# Side-chain swaps in a minibinder against a Rhabditida glutaredoxin

The binder covered a mixed surface of helices and loops on a glutaredoxin from Rhabditida, where exposed nonpolar side chains and backbone groups lay among charged residues, many of them basic. The binder itself was a helical miniprotein of 67 residues. Every structure and every effect on binding described here was computed, not measured.

Target sequence: MLRALQRSFISTSRLYSTATPKLSSELKNKIDKMVKADDVVVFMKGTQQEPMCGFSRNVKLVLDFHDVKFKDYNVLEDQELREGVKAYSEWPTIPQVFVKGEFVGGCDIVVQMHKDGEIS

Starting binder sequence: MREELRKLARQMYRIQGLAGLPILLGQPIEDARRDVADFMEEFGVEASDENVDLFMEVLKEVYNELQ

Co-folded model of the target and the binder:
Amino acid sequence: MLRALQRSFISTSRLYSTATPKLSSELKNKIDKMVKADDVVVFMKGTQQEPMCGFSRNVKLVLDFHDVKFKDYNVLEDQELREGVKAYSEWPTIPQVFVKGEFVGGCDIVVQMHKDGEIS
Amino acid sequence: MREELRKLARQMYRIQGLAGLPILLGQPIEDARRDVADFMEEFGVEASDENVDLFMEVLKEVYNELQ
């Protein structure tokens, strides 16, 4: 049963931590403002100058390759934000990319943008 | 434990795509191990050194099966 990986929605019901806190209205409003602070916003481990995980680094590298400027937020400095952004986007991992306030993907954006930008 | 880790590996490839493995292994080993451990803990799997070693082995096995 060898199939190409198909994108599937990650529900909160399986291996996801049951201790994930509810998203308070105060935190939701803060994240709303953060994702609208720039056309492209990335929540990542570390910063775009010093990424602290391979997946965060790869998001930065792909965006830089395509000359996309972005605002980064380092979730390693703020565990409440780290857990809050997962609840906000309903996506279980970091990094997370937002374009004009809308969640578009995590590190998987690397694969999509690379394929779209490949040989003309 | 191994079967649980195979399910987790398939989950990782659903989230990151197959490109997830070369991204992970293109780092120094200590950084790759940190990222593996973080992923395991995110999904409620104990990231002892032994479990990290096993999961890295399983990631490579599942990668080859899905190619």

In the starting model, binder Gln16 and Ile23 lay against target Phe55, while binder Ile15, Phe39 and Phe43 covered the target loop from Trp91 to Thr93. Binder Gln27, Arg34 and Asp35 hydrogen-bonded to the target backbone at Met52 or Gly54, and binder Asp38 and Glu42 formed salt bridges. Each design was made from, and compared with, the best one so far, called the reference.

## Met12→Phe

The Met12→Phe swap was predicted to stabilize the complex, and this design became the reference. In the binder's first helix, methionine had only grazed target Phe55, whereas phenylalanine rested against it. Binder Ile15 also gained contact with target Pro92. A broad, rigid ring probably covered the target's aromatic side chain better than a flexible chain did.

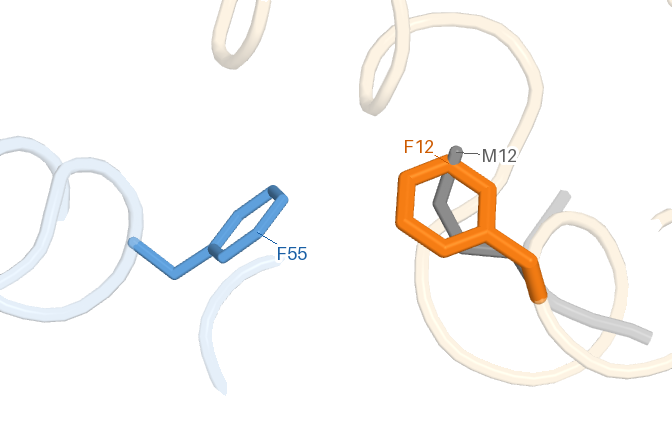
Met12→Phe beside target Phe55, with the old side chain in gray, the new one in orange and the target in blue. Throughout, dashed lines are the polar contacts of just the one model drawn; a bond that most other predictions lack is treated as absent in the text.

## Gln16→Glu/Ala19→Asn

With Gln16→Glu/Ala19→Asn, the modelled interface improved greatly, and both swaps were carried forward. Binder position 16 stayed against target Phe55. In the second helix, Ala19 had scarcely reached target Val111, but asparagine hydrogen-bonded to target Gln112 and Lys115. An amide suits such polar neighbours, although the gain could not be assigned to either swap alone.

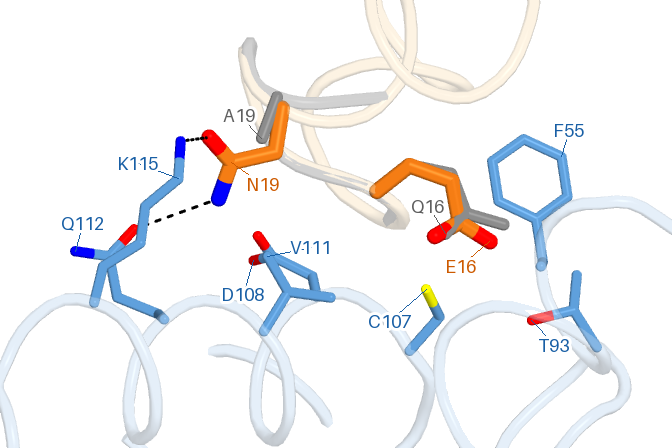
Gln16→Glu/Ala19→Asn near target Phe55, Gln112 and Lys115, with the old binder laid onto the new pose.

## Glu16→Ser/Asn19→His

Glu16→Ser/Asn19→His was predicted to destabilize the complex severely. The short serine made only glancing contact with target Phe55 and Asp108. Histidine leaned on target Val111 and Lys115 and kept a hydrogen bond to the lysine, but lost the one to Gln112. The binder also shifted on the target, and either swap could have contributed.

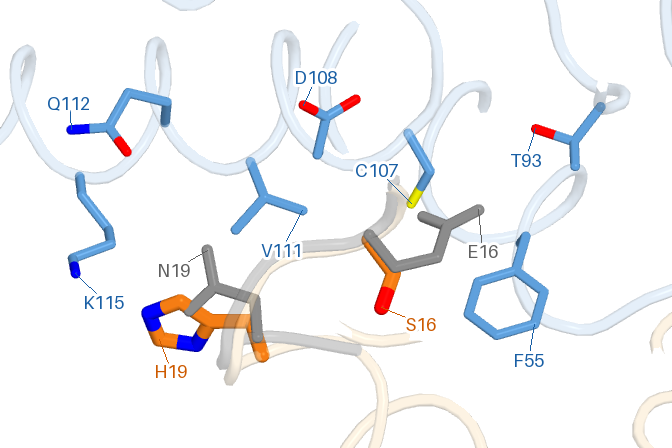
Glu16→Ser/Asn19→His with target Phe55, Asp108, Val111, Gln112 and Lys115.

## Glu16→Tyr

The modelled interface deteriorated with Glu16→Tyr. Tyrosine lay against target Phe55 as glutamate had, so the contacts offered no clear explanation. The added bulk or the loss of negative charge may have been unfavorable at this point in the first helix.

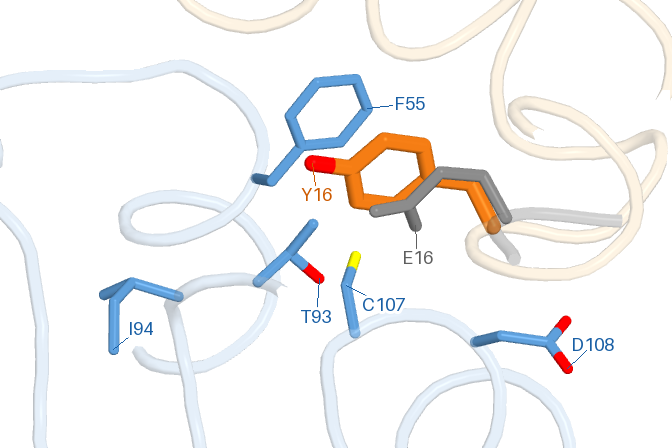
Glu16→Tyr among target Phe55, Thr93, Ile94, Cys107 and Asp108.

## Leu24→Val

Leu24→Val left the modelled interface about as good as before and was not retained. In the second helix, valine settled against target Phe55, which leucine had only brushed. Closer contact from a smaller aliphatic side chain thus brought no evident advantage.

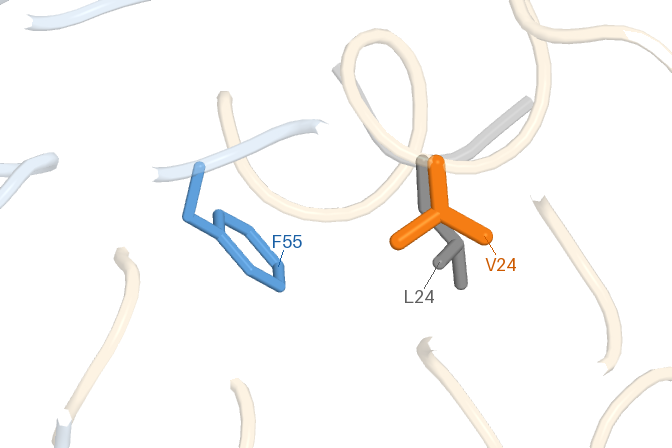
Leu24→Val beside target Phe55.

## Gln11→Arg

The predicted stability of the complex was essentially unchanged by Gln11→Arg, and the reference kept glutamine. Neither side chain made lasting contact with the target from this first-helix position, so the new charge had no steady partner there. Binder Asn19 came to rest against target Lys115, without apparent benefit.

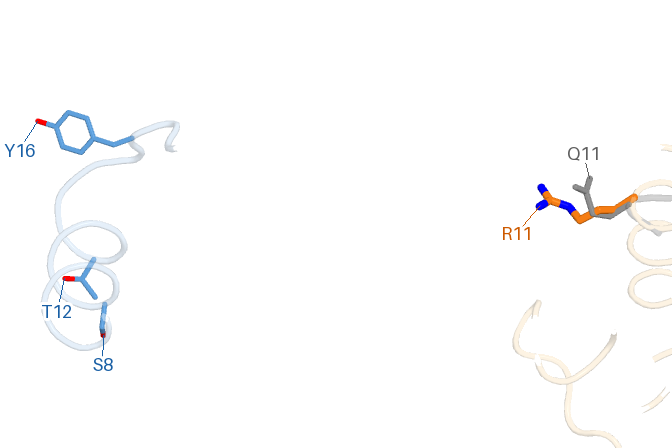
Gln11→Arg with target Ser8, Thr12 and Tyr16.

## Asn19→Arg/Asp35→Ile

Asn19→Arg/Asp35→Ile was predicted to destabilize the complex greatly. The binder could not be placed reliably, leaving its new contacts unknown. In the reference, Asn19 had hydrogen-bonded to target Gln112 and Lys115, while Asp35 in the third helix had touched target Cys53 and bonded to the Gly54 backbone. Arginine might be repelled by the lysine, and an isoleucine side chain cannot hydrogen-bond, but these possibilities were not separated.

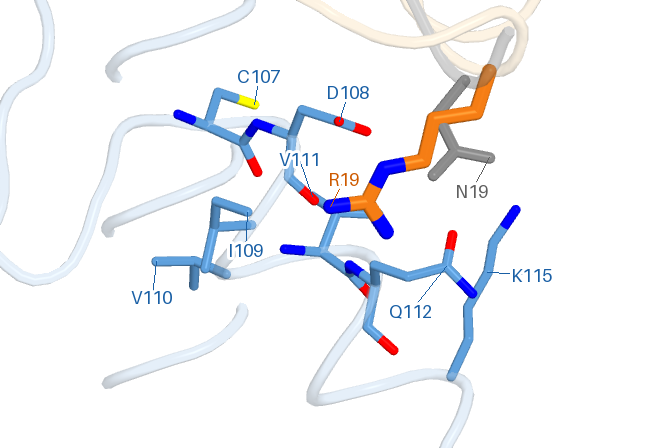
Asn19→Arg near target Asp108, Gln112 and Lys115, with the variant laid onto the reference pose.

## Glu16→Phe

Glu16→Phe caused the modelled interface to deteriorate. The ring preserved contact with target Phe55 and also reached Thr93, so wider contact did not make a better design. Together with the tyrosine result, this suggested that the site preferred a flexible acidic side chain to an aromatic one.

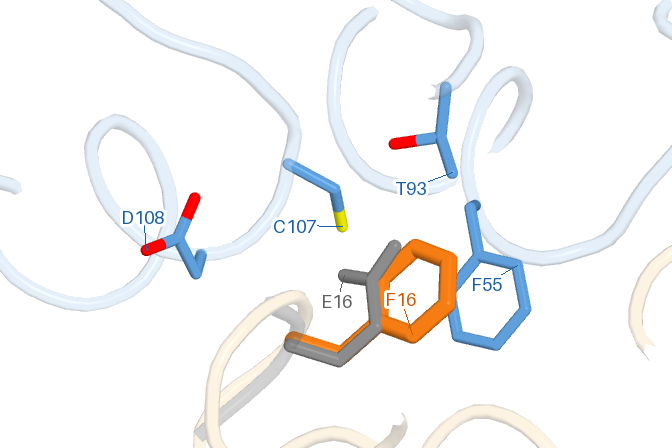
Glu16→Phe with target Phe55, Thr93, Cys107 and Asp108.

## Arg14→Gln/Asn19→Glu

The modelled interface deteriorated sharply with Arg14→Gln/Asn19→Glu. Binder position 14 had no persistent target contact before or after. Glu19 formed a salt bridge with target Lys115 but lacked asparagine's hydrogen bond to Gln112. Unlike an amide, a carboxylate cannot donate hydrogen bonds, which may have mattered, though an indirect cost of removing Arg14 remained possible.

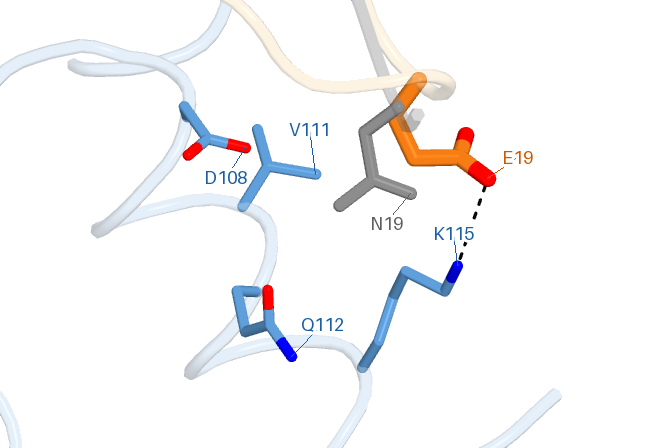
Asn19→Glu with target Asp108, Val111, Gln112 and Lys115.

## Lys7→Ile/Glu42→Trp

A large destabilization of the complex was predicted for Lys7→Ile/Glu42→Trp. Binder position 7 remained outside the interface. In the third helix, tryptophan lay against target Lys86 and Pro92 but could not replace glutamate's salt bridges to Arg82 and Lys86. The binder shifted, gaining polar contacts elsewhere while losing others, including that of its Phe12 with target Phe55. Lost charge pairing was a plausible cause, but was not isolated.

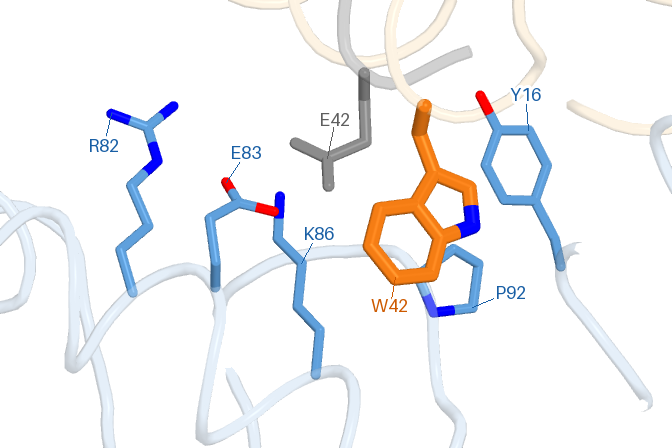
Glu42→Trp near target Arg82, Glu83, Lys86 and Pro92.

## Phe43→Trp

Phe43→Trp was predicted to destabilize the complex. Both rings reached from the third helix to target Pro92 and Thr93, so no lost contact accounted for the result. The larger indole may simply have fitted this loop less well.

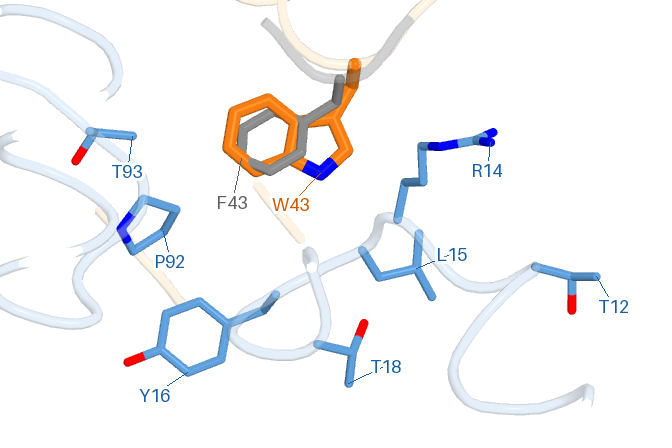
Phe43→Trp with target Tyr16, Pro92 and Thr93.

## Gln27→Arg

With Gln27→Arg, the modelled interface deteriorated markedly. From a binder loop, glutamine had hydrogen-bonded to target Arg57 and the Gly54 backbone. Arginine still touched Gly54 but made neither bond, and it brought a positive charge close to Arg57. Binder Phe43 also lost contact with target Thr93. Repulsion probably compounded the loss of hydrogen bonding.

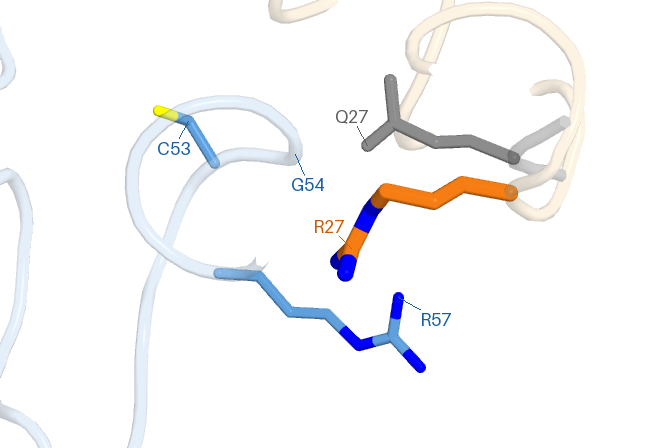
Gln27→Arg beside target Cys53, Gly54 and Arg57.

## Phe43→Arg

The Phe43→Arg swap was predicted to destabilize the complex strongly. Arginine only skimmed target Pro92 and Thr93, which phenylalanine had covered, and a new contact between binder Ile23 and target Val111 did not compensate. Since tryptophan had cost less, the loop appeared to favor an aromatic face, a common partner for proline.

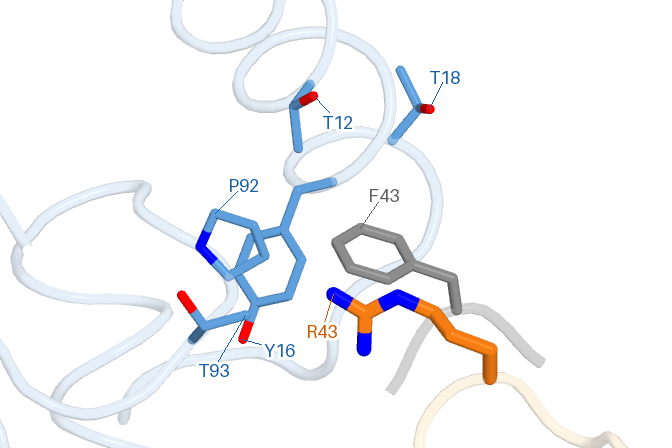
Phe43→Arg with target Tyr16, Pro92 and Thr93.

## Asp35→Asn

Asp35→Asn made the modelled interface deteriorate substantially. Asparagine touched target Phe55 in place of Cys53 and gave up the hydrogen bond to the Gly54 backbone. Neighbouring contacts rearranged: binder Arg34 released target Met52, and target Arg82 switched its salt bridge from binder Glu42 to Asp38. Because the side chains are nearly equal in size, the charge probably mattered, a carboxylate being a strong acceptor for a backbone NH.

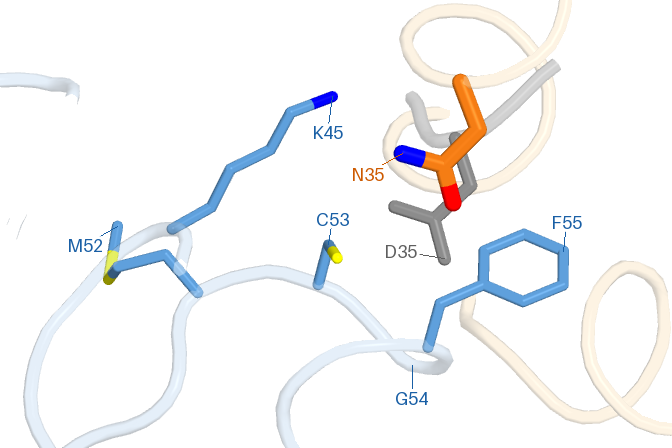
Asp35→Asn among target Lys45, Met52, Cys53, Gly54 and Phe55.

## Glu42→Asp/Phe43→Met

Together, Glu42→Asp/Phe43→Met were predicted to destabilize the complex greatly. Aspartate kept the salt bridges to target Arg82 and Lys86 but no longer lay along the lysine. Methionine reached target Pro92 but not Thr93, which binder Phe39 now touched. Preserving charge and hydrophobicity was therefore insufficient, perhaps because reach and shape also counted, though each swap's share was unknown.

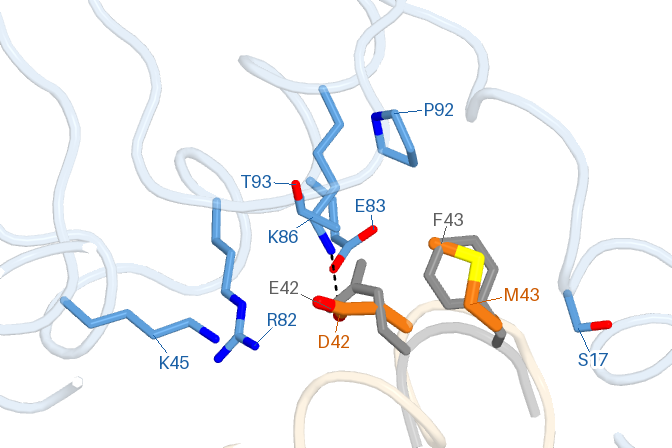
Glu42→Asp/Phe43→Met with target Arg82, Lys86, Pro92 and Thr93.

## Ile23→Gln

A steep deterioration of the modelled interface followed Ile23→Gln. Isoleucine in the second helix had nestled against target Phe55 and Asn58, whereas glutamine offered only a hydrogen bond to Asn58. Binder Gln27 also lost its bond to the target Gly54 backbone. The new polar contact apparently could not make up for the lost nonpolar cover.

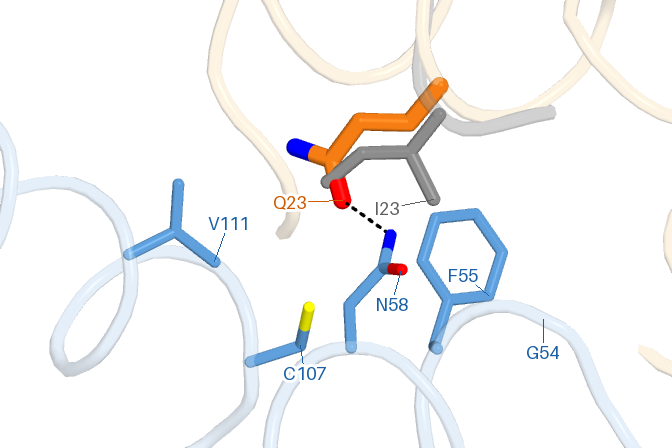
Ile23→Gln near target Gly54, Phe55 and Asn58.

## Gly17→Arg/Gly44→Gln

Gly17→Arg/Gly44→Gln was predicted to destabilize the complex severely. Arg17 formed a salt bridge with target Asp108, which glycine had hardly reached, while binder position 44 stayed free of regular target contact. These contacts did not explain the loss. Both glycines sat in binder loops, and either may have allowed a backbone turn that other residues adopt poorly.

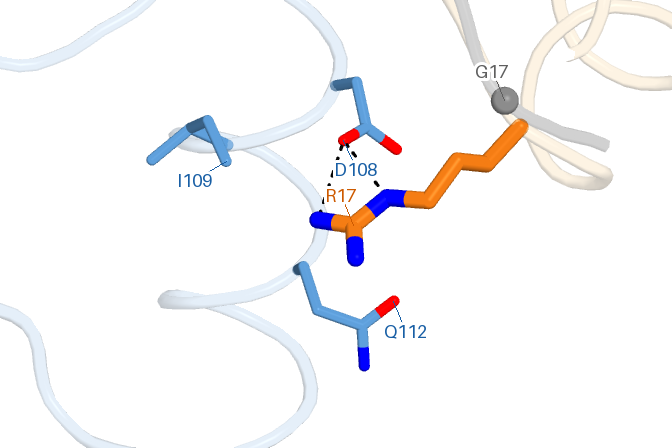
Gly17→Arg with target Asp108, Ile109 and Gln112.

## Glu4→Asp

Glu4→Asp was predicted to be roughly neutral and was not kept. Early in the first helix, glutamate had made marginal contact with target Tyr16, and aspartate made none that lasted. The position seemed to contribute little to the interface.

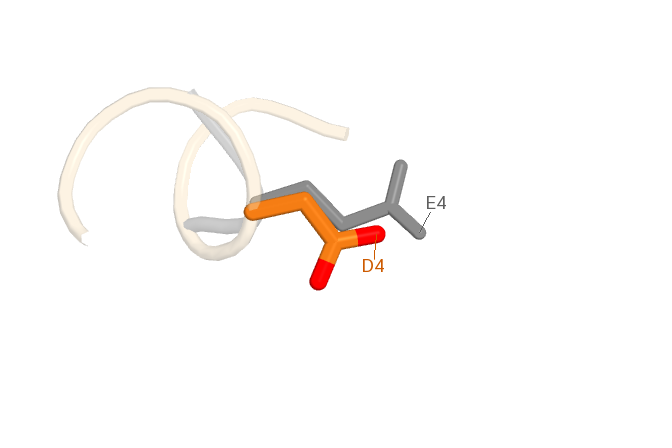
Glu4→Asp, with no target residue close enough to be drawn.

## Pro22→Glu

The modelled interface improved with Pro22→Glu, and this design became the reference. Proline in the second helix had lacked a steady target partner, whereas glutamate formed a salt bridge with target Lys115. Binder Asn19 added hydrogen bonds to the side chain and backbone of target Asp108, and binder Glu16 exchanged its contact with target Phe55 for a hydrogen bond to Thr93. Binder Gln27 lost its bond to target Gly54. The charge pair probably helped, and removing proline may also have relaxed the helix.

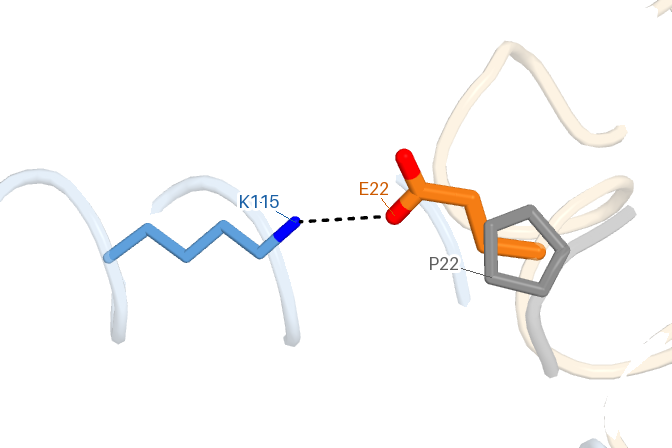
Pro22→Glu beside target Lys115.

## Met12→Phe/Gln16→Glu/Ala19→Asn/Pro22→Glu

The best design overall combined Met12→Phe/Gln16→Glu/Ala19→Asn/Pro22→Glu. Its interface was modelled with confidence and was greatly improved over that of the starting binder.

Final binder sequence: MREELRKLARQFYRIEGLNGLEILLGQPIEDARRDVADFMEEFGVEASDENVDLFMEVLKEVYNELQ

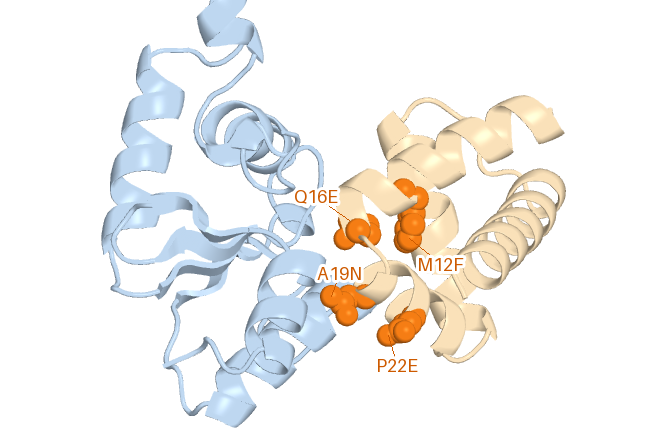
The final complex, with the target in pale blue, the binder in pale orange and the side chains that differ from the start as orange spheres.

## What the target favored in a binder

The predictions favored well-fitted nonpolar side chains over the target's exposed rings: binder Phe12 and Ile23 at target Phe55, and binder Phe43 at target Pro92 and Thr93. Binder Ile15 also covered that loop but was never varied.

Around these, they favored specific polar partners. Binder Asp35 met the target Gly54 backbone, Glu22 paired with target Lys115, and Glu16, ultimately bonded to target Thr93, outperformed aromatic replacements. The best design also placed the small amide of Asn19 among target Asp108, Gln112 and Lys115, and Glu42 by target Arg82 and Lys86, although those binder positions were only changed alongside others.

The predictions argued against a positive charge at binder position 27 near target Arg57, a neutral amide at 35, a polar side chain at 23, and a bulkier or charged one at 43. They also disfavored replacing the loop glycines 17 and 44 together. A new salt bridge or hydrogen bond did not ensure a better modelled interface, particularly when it displaced an existing contact.